Student: The target is the STAS domain-containing protein from an Acidobacteriota bacterium: MSRQDKERKLRLSLETRVTEDVTVICCKGRIAYGAEAAALSGEFAELAPQIRRVVIDLTGVELIDAAGLGALISVALTAQASQCSVTLAAPGGLIRQLLELTRLTSVFELYPTLDAATVASRGQAA
The starting binder is an antibody Fv, heavy chain first and then light: VH: QVQLVQSGGGLVQPGGSLRVSCAASGFIFNSRVMDWVRQAPGKGFEWVGRSRSKAKKYTTEYAASVRGRFTISRHTSEDLLYLELNTVKTEDTAVYFCARNIIVFDVDGNEYFTPAIWGQGTMVTVSS VL: DIQMTQSPSSVSASVGDRVIITCRASQGIDGDLAWYQQKPGRAPRLLIYDAIILDSGVPSRFSGRGSGTEFTLTINSLQPEDFATYYCQQSYELPLTFGGGTKVEIK

Modelled complex:
């Protein structure tokens, strides 16, 4: 695909589901500059008072920029204020490297698969 | 699992009223935009209307063909979505589906909602 | 309202065939296009949204292309479970509107 096709097709989609007190926010596309980053942090802020355990599924995420990192930090702060645990799941290799280099792995527990993150989330207190 | 289980429907005379219900599970119902879509026998699909999330105070939109006759509402504590069909016409005969959406965001913050998980459908027949 | 024109209206095909279905919007809709599969008596199943994104659990033999006004759904190597009717649908603006459908039948 051309670079223009890739950039036009890299939007953020969110889908939320609940299984046994674990809320999974499935992200596809990009968590990046503009309203896409704010959409993730805004969606989390709306849900946080109602939930205790969240997994953010990064399987479909192809890009996170500085604004996206800021949105994840905002998620962490909101989670702490709401006594909600947040785990990250299944980042691609480049996304995982980015999270490590920026030390967001010290803020979030990170698991290689959605299943592992879900099990870990169920097994802990917020 | 995300599920939408529908109930209600049946036979109604022209000018009558009927309610179709949609029971939601596996997601935070009040935080999601919900749609009603219908399919007349042997035909394609027609969007009927939308109920917005709690953040938008559950405001509704309707297709022109049903506006003023149909009402979408929620029982927010029981996770139920309703479609009330009033002053029905024979052209309202269809299978009615409720659906929950996937949200897509663009760089400007516009939200686009795509029906993703559908209920099993409820037949409404308008006949003398 | 945005009109969605779908072609062909039907296709006769064999297992293993490649099937291409097209959908045209009466105005630009960017990538806000979904594809659904429907079997008789059943609810539609979302296959593709945002023109190109495969919904979770959908086999990779399905793919979507296009933007603006012209879109295609491709089924590579048709399987027995793929005989169904397929619909496109735009989410760019209300009312949501659907194509007329393409019935994929066994040859």
How does it sit?

Tutor: Every structure here is computed, and each effect I report rests on how a structure prediction model scores the interface; nothing is measured. H: and L: mark the binder's chains, an unprefixed residue belongs to the target, and numbers simply count along each chain.

In the model, the long H3 loop runs beside target residues 11–16. The backbones of H:I103 and H:F105 hydrogen-bond with those of L14 and L12, the H:F105 ring rests on L14 and A39, and H:R100 forms a salt bridge with E15. In H1, H:I28 sits against V18, L47 and I51, while H:R32 pairs with E43. On the light chain, L:D32 and L:D50 both pair with R11, L:Y49 covers S13 and hydrogen-bonds to it, and L:S56 hydrogen-bonds to K28. One blemish is L:D55, an acid close to acidic E15.

Student: Is binding diminished in the H:F105L/L:S56R candidate, with one swap in H3 and one in L2?

Tutor: Yes, it is predicted to be greatly diminished, so the working design stays. The model no longer gives a clear pose, so no new contacts can be read. An arginine beside positively charged K28 plausibly repels it, but the swaps came together and the blame can't be divided.

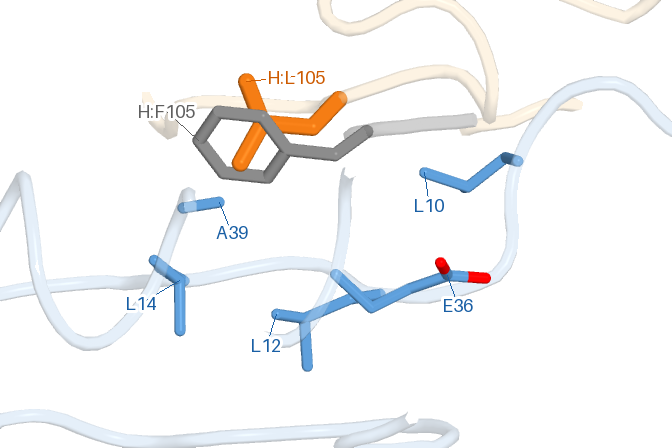
H:F105L, with the old side chain gray, the new one orange, and target residues L10, L12, L14, E36 and A39 blue. The close-ups each come from a single predicted structure, whose polar contacts are dashed; the description keeps to bonds found in a majority of the models.

Student: Does H:R32K/H:F105S improve binding, or is it a liability? One is in H1, the other in H3.

Tutor: It's a liability, and a large one by prediction; the working design is unchanged. Again there is no clear pose. H:R32K keeps the positive charge that faced E43, whereas H:F105S trades a large ring for a small polar group. That probably leaves L14 and A39 poorly covered, though the pairing prevents certainty.

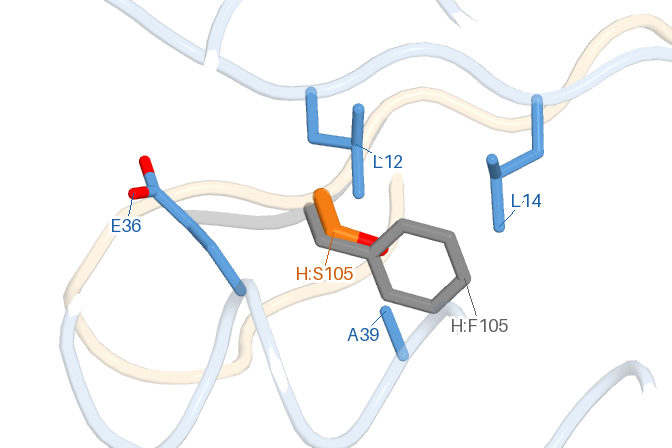
H:F105S beside target residues L12, L14, E36 and A39.

Student: Would L:G31T/L:I52F/L:I53T/L:D55N be a gain or a loss? The first is in L1, the rest in L2.

Tutor: A gain, by prediction, and all four carry forward. L:T31 now hydrogen-bonds to R11, where glycine only grazed it, and L:F52 rests on R8. L:T53 still just brushes K28. L:N55 is neutral, which likely eases the repulsion from E15. The contacts can't rank the four swaps.

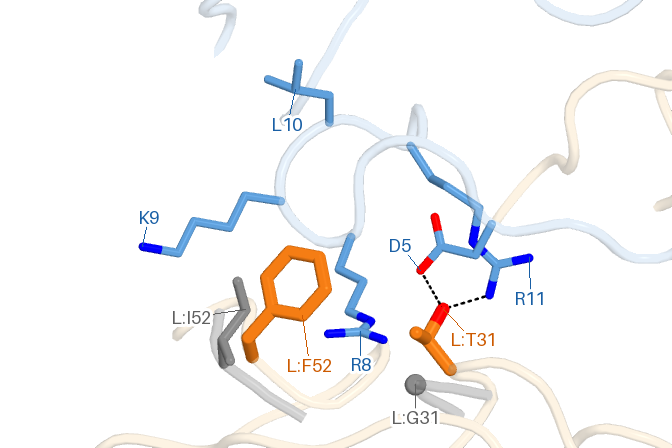
L:I52F and L:G31T near target residues D5, R8, K9, L10 and R11.

Student: Assess whether H:V107E/H:A116Q, both in H3, damages binding.

Tutor: It doesn't; predicted binding improves, and both swaps are kept. H:V107 rested on Y33. H:E107 still does, and adds a salt bridge with K9, as opposite charges would suggest. H:Q116 hydrogen-bonds to E15, where alanine had no steady contact. The gain comes despite H:R32 losing its salt bridge with E43.

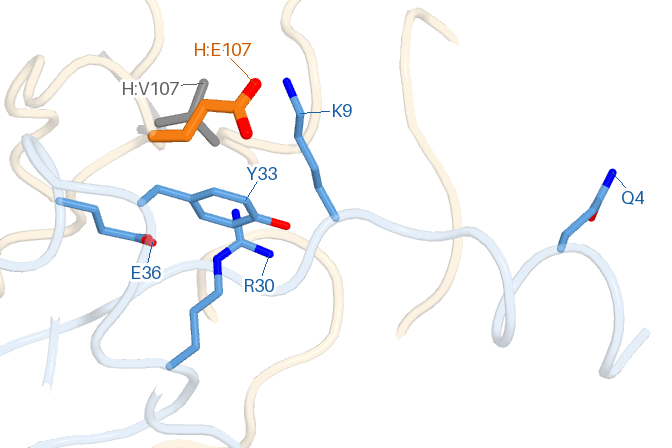
H:V107E among target residues Q4, K9, R30, Y33 and E36.

Student: Quick sanity check on H:S31H/L:D32N, in H1 and L1: gain, loss, or wash?

Tutor: Gain, as modelled, and both join the working design. Serine at H:31 only skimmed E46 and L47; histidine rests on both and hydrogen-bonds to E43. L:N32 swaps a salt bridge with R11 for a hydrogen bond. The larger H:31 side chain may be what helps, since it reaches more of the helix, but the pair was tried together.

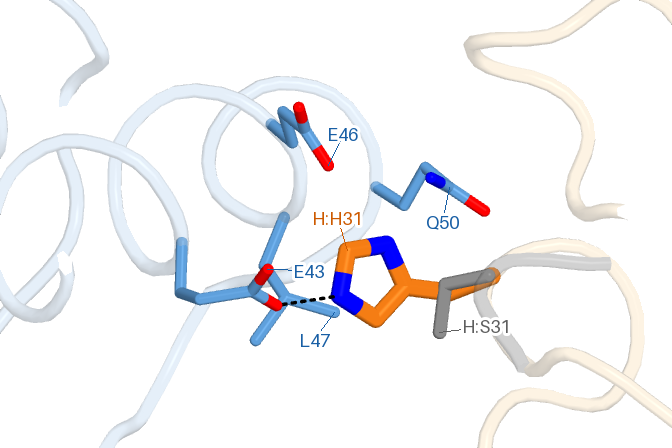
H:S31H beside target residues E43, E46, L47 and Q50.

Student: Is binding diminished in the H:F105I/H:D108Y candidate, both in H3?

Tutor: Yes, diminished, by prediction, so neither swap is kept. H:I105 holds the backbone pairing with L12 and still packs against L12, L14 and A39, but it gives up E43 for E36. H:Y108 grazes A35 just as the aspartate did. Isoleucine has no flat ring, which may matter here, though H:D108Y could share the blame.

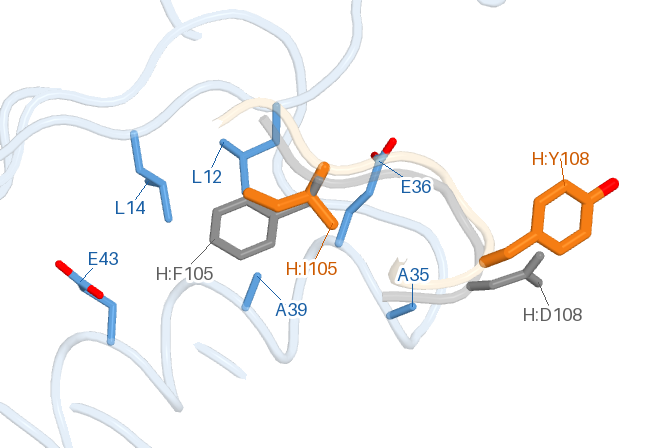
H:F105I and H:D108Y near target residues L12, L14, A35, E36, A39 and E43.

Student: Does H:N30T/H:R32N, both in H1, improve binding, or is it a liability?

Tutor: It is predicted to improve binding, and both swaps carry forward. The contacts don't explain why. H:T30 just brushes Q50, H:N32 touches T16 but no longer L14, and H:I102 even loses its packing on S13. By this stage H:R32 had already lost its salt bridge with E43, so little was given up there.

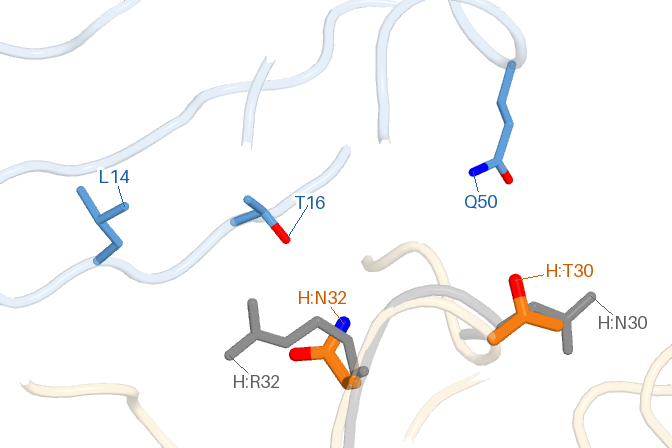
H:R32N and H:N30T near target residues L14, T16 and Q50.

Student: Would H:E107K/H:G109W/L:L54D be a gain or a loss? That's two in H3 and one in L2.

Tutor: A loss, and a large one in the prediction; the working design stands. H:E107 had salt bridges with K9 and R30 and rested on Y33, and H:K107 has no steady contact at all. Lysine probably suffers from meeting those positive charges with its own. H:W109 does gain packing on R11 and A35, and L:D54 keeps its backbone hydrogen bond to K28, but neither rescues the set.

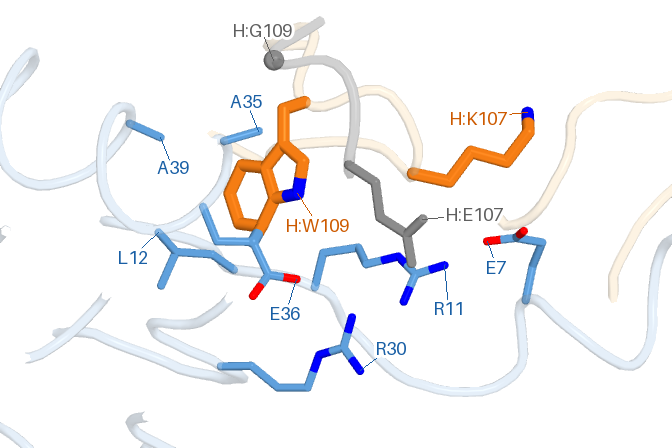
H:E107K and H:G109W around target residues E7, R11, L12, R30, A35, E36 and A39.

Student: Assess whether L:Y49T/L:D50G damages binding. L:49 is framework, right beside L2.

Tutor: It does; binding is predicted to suffer badly, and the swaps are dropped. The tyrosine's packing and hydrogen bond on S13 vanish, as does the aspartate's salt bridge with R11. Neither replacement makes steady contact. Glycine has no side chain to answer R11's charge, but the two losses can't be weighed separately.

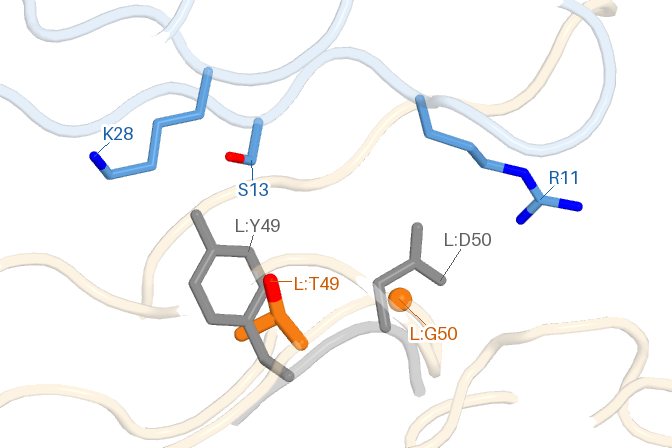
L:Y49T and L:D50G near target residues R11, S13 and K28.

Student: Quick check on L:T31S/L:Y49R: gain, loss, or wash?

Tutor: Loss, by prediction, so the working design stays put. L:S31 keeps the hydrogen bond to R11. L:R49 keeps the one to S13 but not the packing, and L:S56 lets go of K28. Losing the aromatic ring at L:49 is a likely contributor, not a proven one.

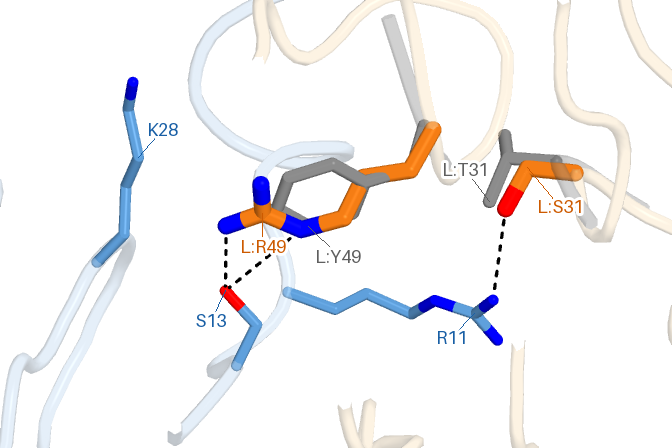
L:Y49R and L:T31S near target residues R11, S13 and K28.

Student: Is binding diminished in the H:I28R/L:D50E candidate, in H1 and L2?

Tutor: Yes, the model expects it to be diminished, and neither swap is kept. At the swapped positions the contacts look intact: H:R28 still lies on V18 and L47, and L:E50 still pairs with R11. Elsewhere, H:H31 loses its hydrogen bond to E43. A charged arginine probably suits greasy V18 and L47 less well than isoleucine, but that is only an inference.

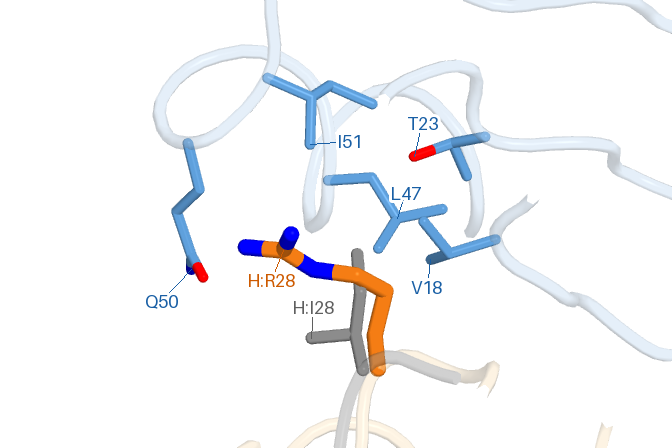
H:I28R near target residues V18, T23, L47, Q50 and I51.

Student: Does H:A55N/H:R100H/H:I102M/H:D106Y improve binding, or is it a liability? The first is in H2, the rest in H3.

Tutor: It's a liability, with a large predicted drop, so all four are dropped. H:N55 gains a hydrogen bond to E46 and H:Y106 packs on R11. Against that, H:H100 loses both the salt bridge with E15 and the hydrogen bond to T16's backbone, and H:M102 merely brushes L14. Histidine is shorter and less reliably charged than arginine, which may be part of the cause.

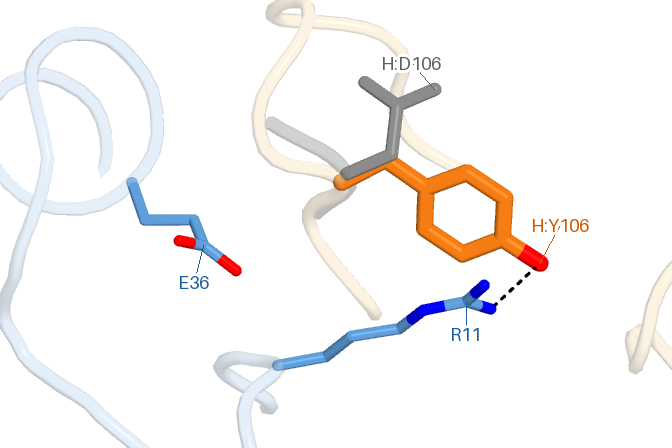
H:D106Y near target residues R11 and E36.

Student: Would H:D108N/H:Q116M, both in H3, be a gain or a loss?

Tutor: Neither one; predicted binding is about the same, and the working design is kept as it was. H:M116 rests on E15 instead of hydrogen-bonding to it, and H:N108 grazes A35 as before. H:R100 and H:I102 pick up some packing on E15 and S13, without a visible payoff.

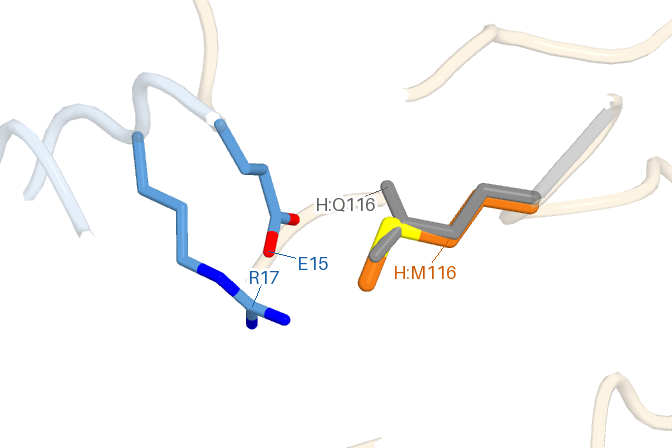
H:Q116M near target residues E15 and R17.

Student: Assess whether H:G26P/H:H31Y/H:I103V damages binding. Two are in H1, one in H3.

Tutor: It doesn't; binding is predicted to improve, and all three carry forward. H:Y31 keeps the hydrogen bond to E43 and the packing on E46 and L47, then adds T16 and E43 to its packing. Its broad ring plausibly helps. H:V103 keeps its backbone pairing with L14 and now packs there too. H:P26 gives up a backbone hydrogen bond with V18, so that swap has a visible cost.

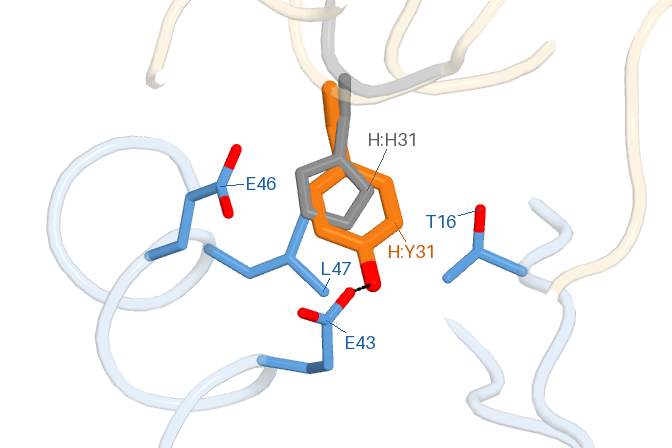
H:H31Y beside target residues T16, E43, E46 and L47.

Student: Quick check on H:F27L/H:Y31K/H:S53Y/L:S56Y, spread over H1, H2 and L2: gain, loss, or wash?

Tutor: Loss, and a large one as predicted; the working design remains. H:K31 only grazes E43, despite its opposite charge, perhaps because it lacks the ring's broad surface. H:Y53 loses the hydrogen bond to E46, L:Y56 loses the one to K28, and H:L27 touches nothing steadily. New H:F29 packing on T16 and E43 doesn't make up for it.

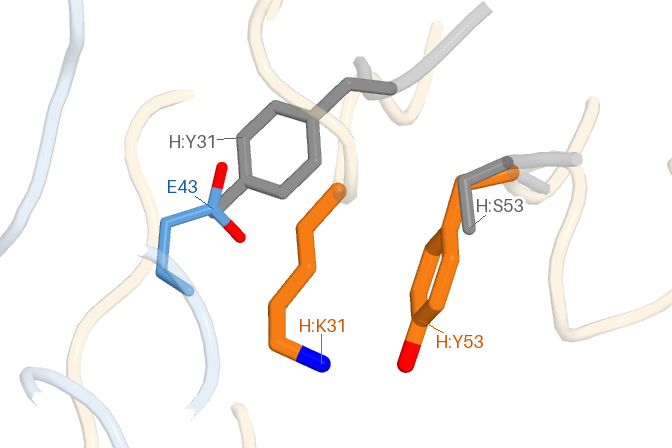
H:Y31K and H:S53Y near target residue E43, with the old binder laid onto the new pose.

Student: So which design ends up best?

Tutor: The one carrying H:G26P/H:H31Y/H:I103V on top of the earlier kept swaps. It is predicted to be far better than the start: VH: QVQLVQSGGGLVQPGGSLRVSCAASPFIFTYNVMDWVRQAPGKGFEWVGRSRSKAKKYTTEYAASVRGRFTISRHTSEDLLYLELNTVKTEDTAVYFCARNIVVFDEDGNEYFTPQIWGQGTMVTVSS VL: DIQMTQSPSSVSASVGDRVIITCRASQGIDTNLAWYQQKPGRAPRLLIYDAFTLNSGVPSRFSGRGSGTEFTLTINSLQPEDFATYYCQQSYELPLTFGGGTKVEIK

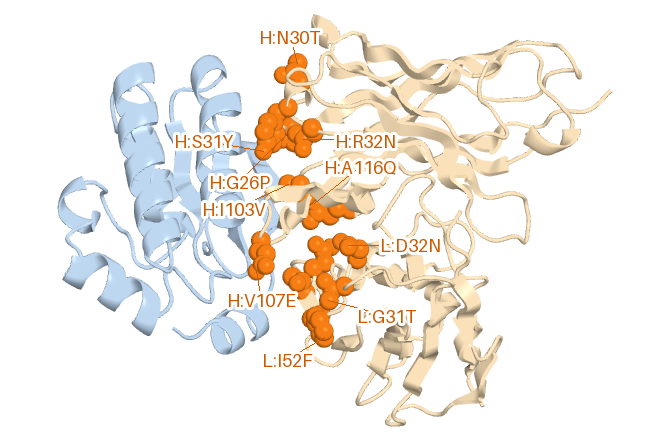
The whole final complex, with the target pale blue, the binder pale orange, and side chains that differ from the start as orange spheres.

Student: What does this target want from a binder?

Tutor: Here is what the predictions favor, bearing in mind that every candidate combined swaps.

In H3, keep phenylalanine at H:105, against L12, L14 and A39; leucine, serine and isoleucine all sat in losing sets. Keep arginine at H:100 for E15. Put an acid at H:107, where the target is rich in positive charge, and avoid lysine. H:116 is forgiving: glutamine and methionine look equivalent.

In H1, H:31 wants a broad side chain that can also hydrogen-bond to E43. Histidine and then tyrosine came with gains, lysine with a large loss. Keep H:28 greasy, facing V18 and L47.

On the light chain, keep tyrosine at L:49 over S13 and aspartate at L:50 for R11. Small polar residues at L:31 and L:32 serve R11 as well. Serine at L:56 suits K28; arginine and tyrosine there both came in badly losing sets.

Above all, match charge: acids toward R11 and K9, a base toward E15. And don't count contacts alone, because several losing candidates gained some.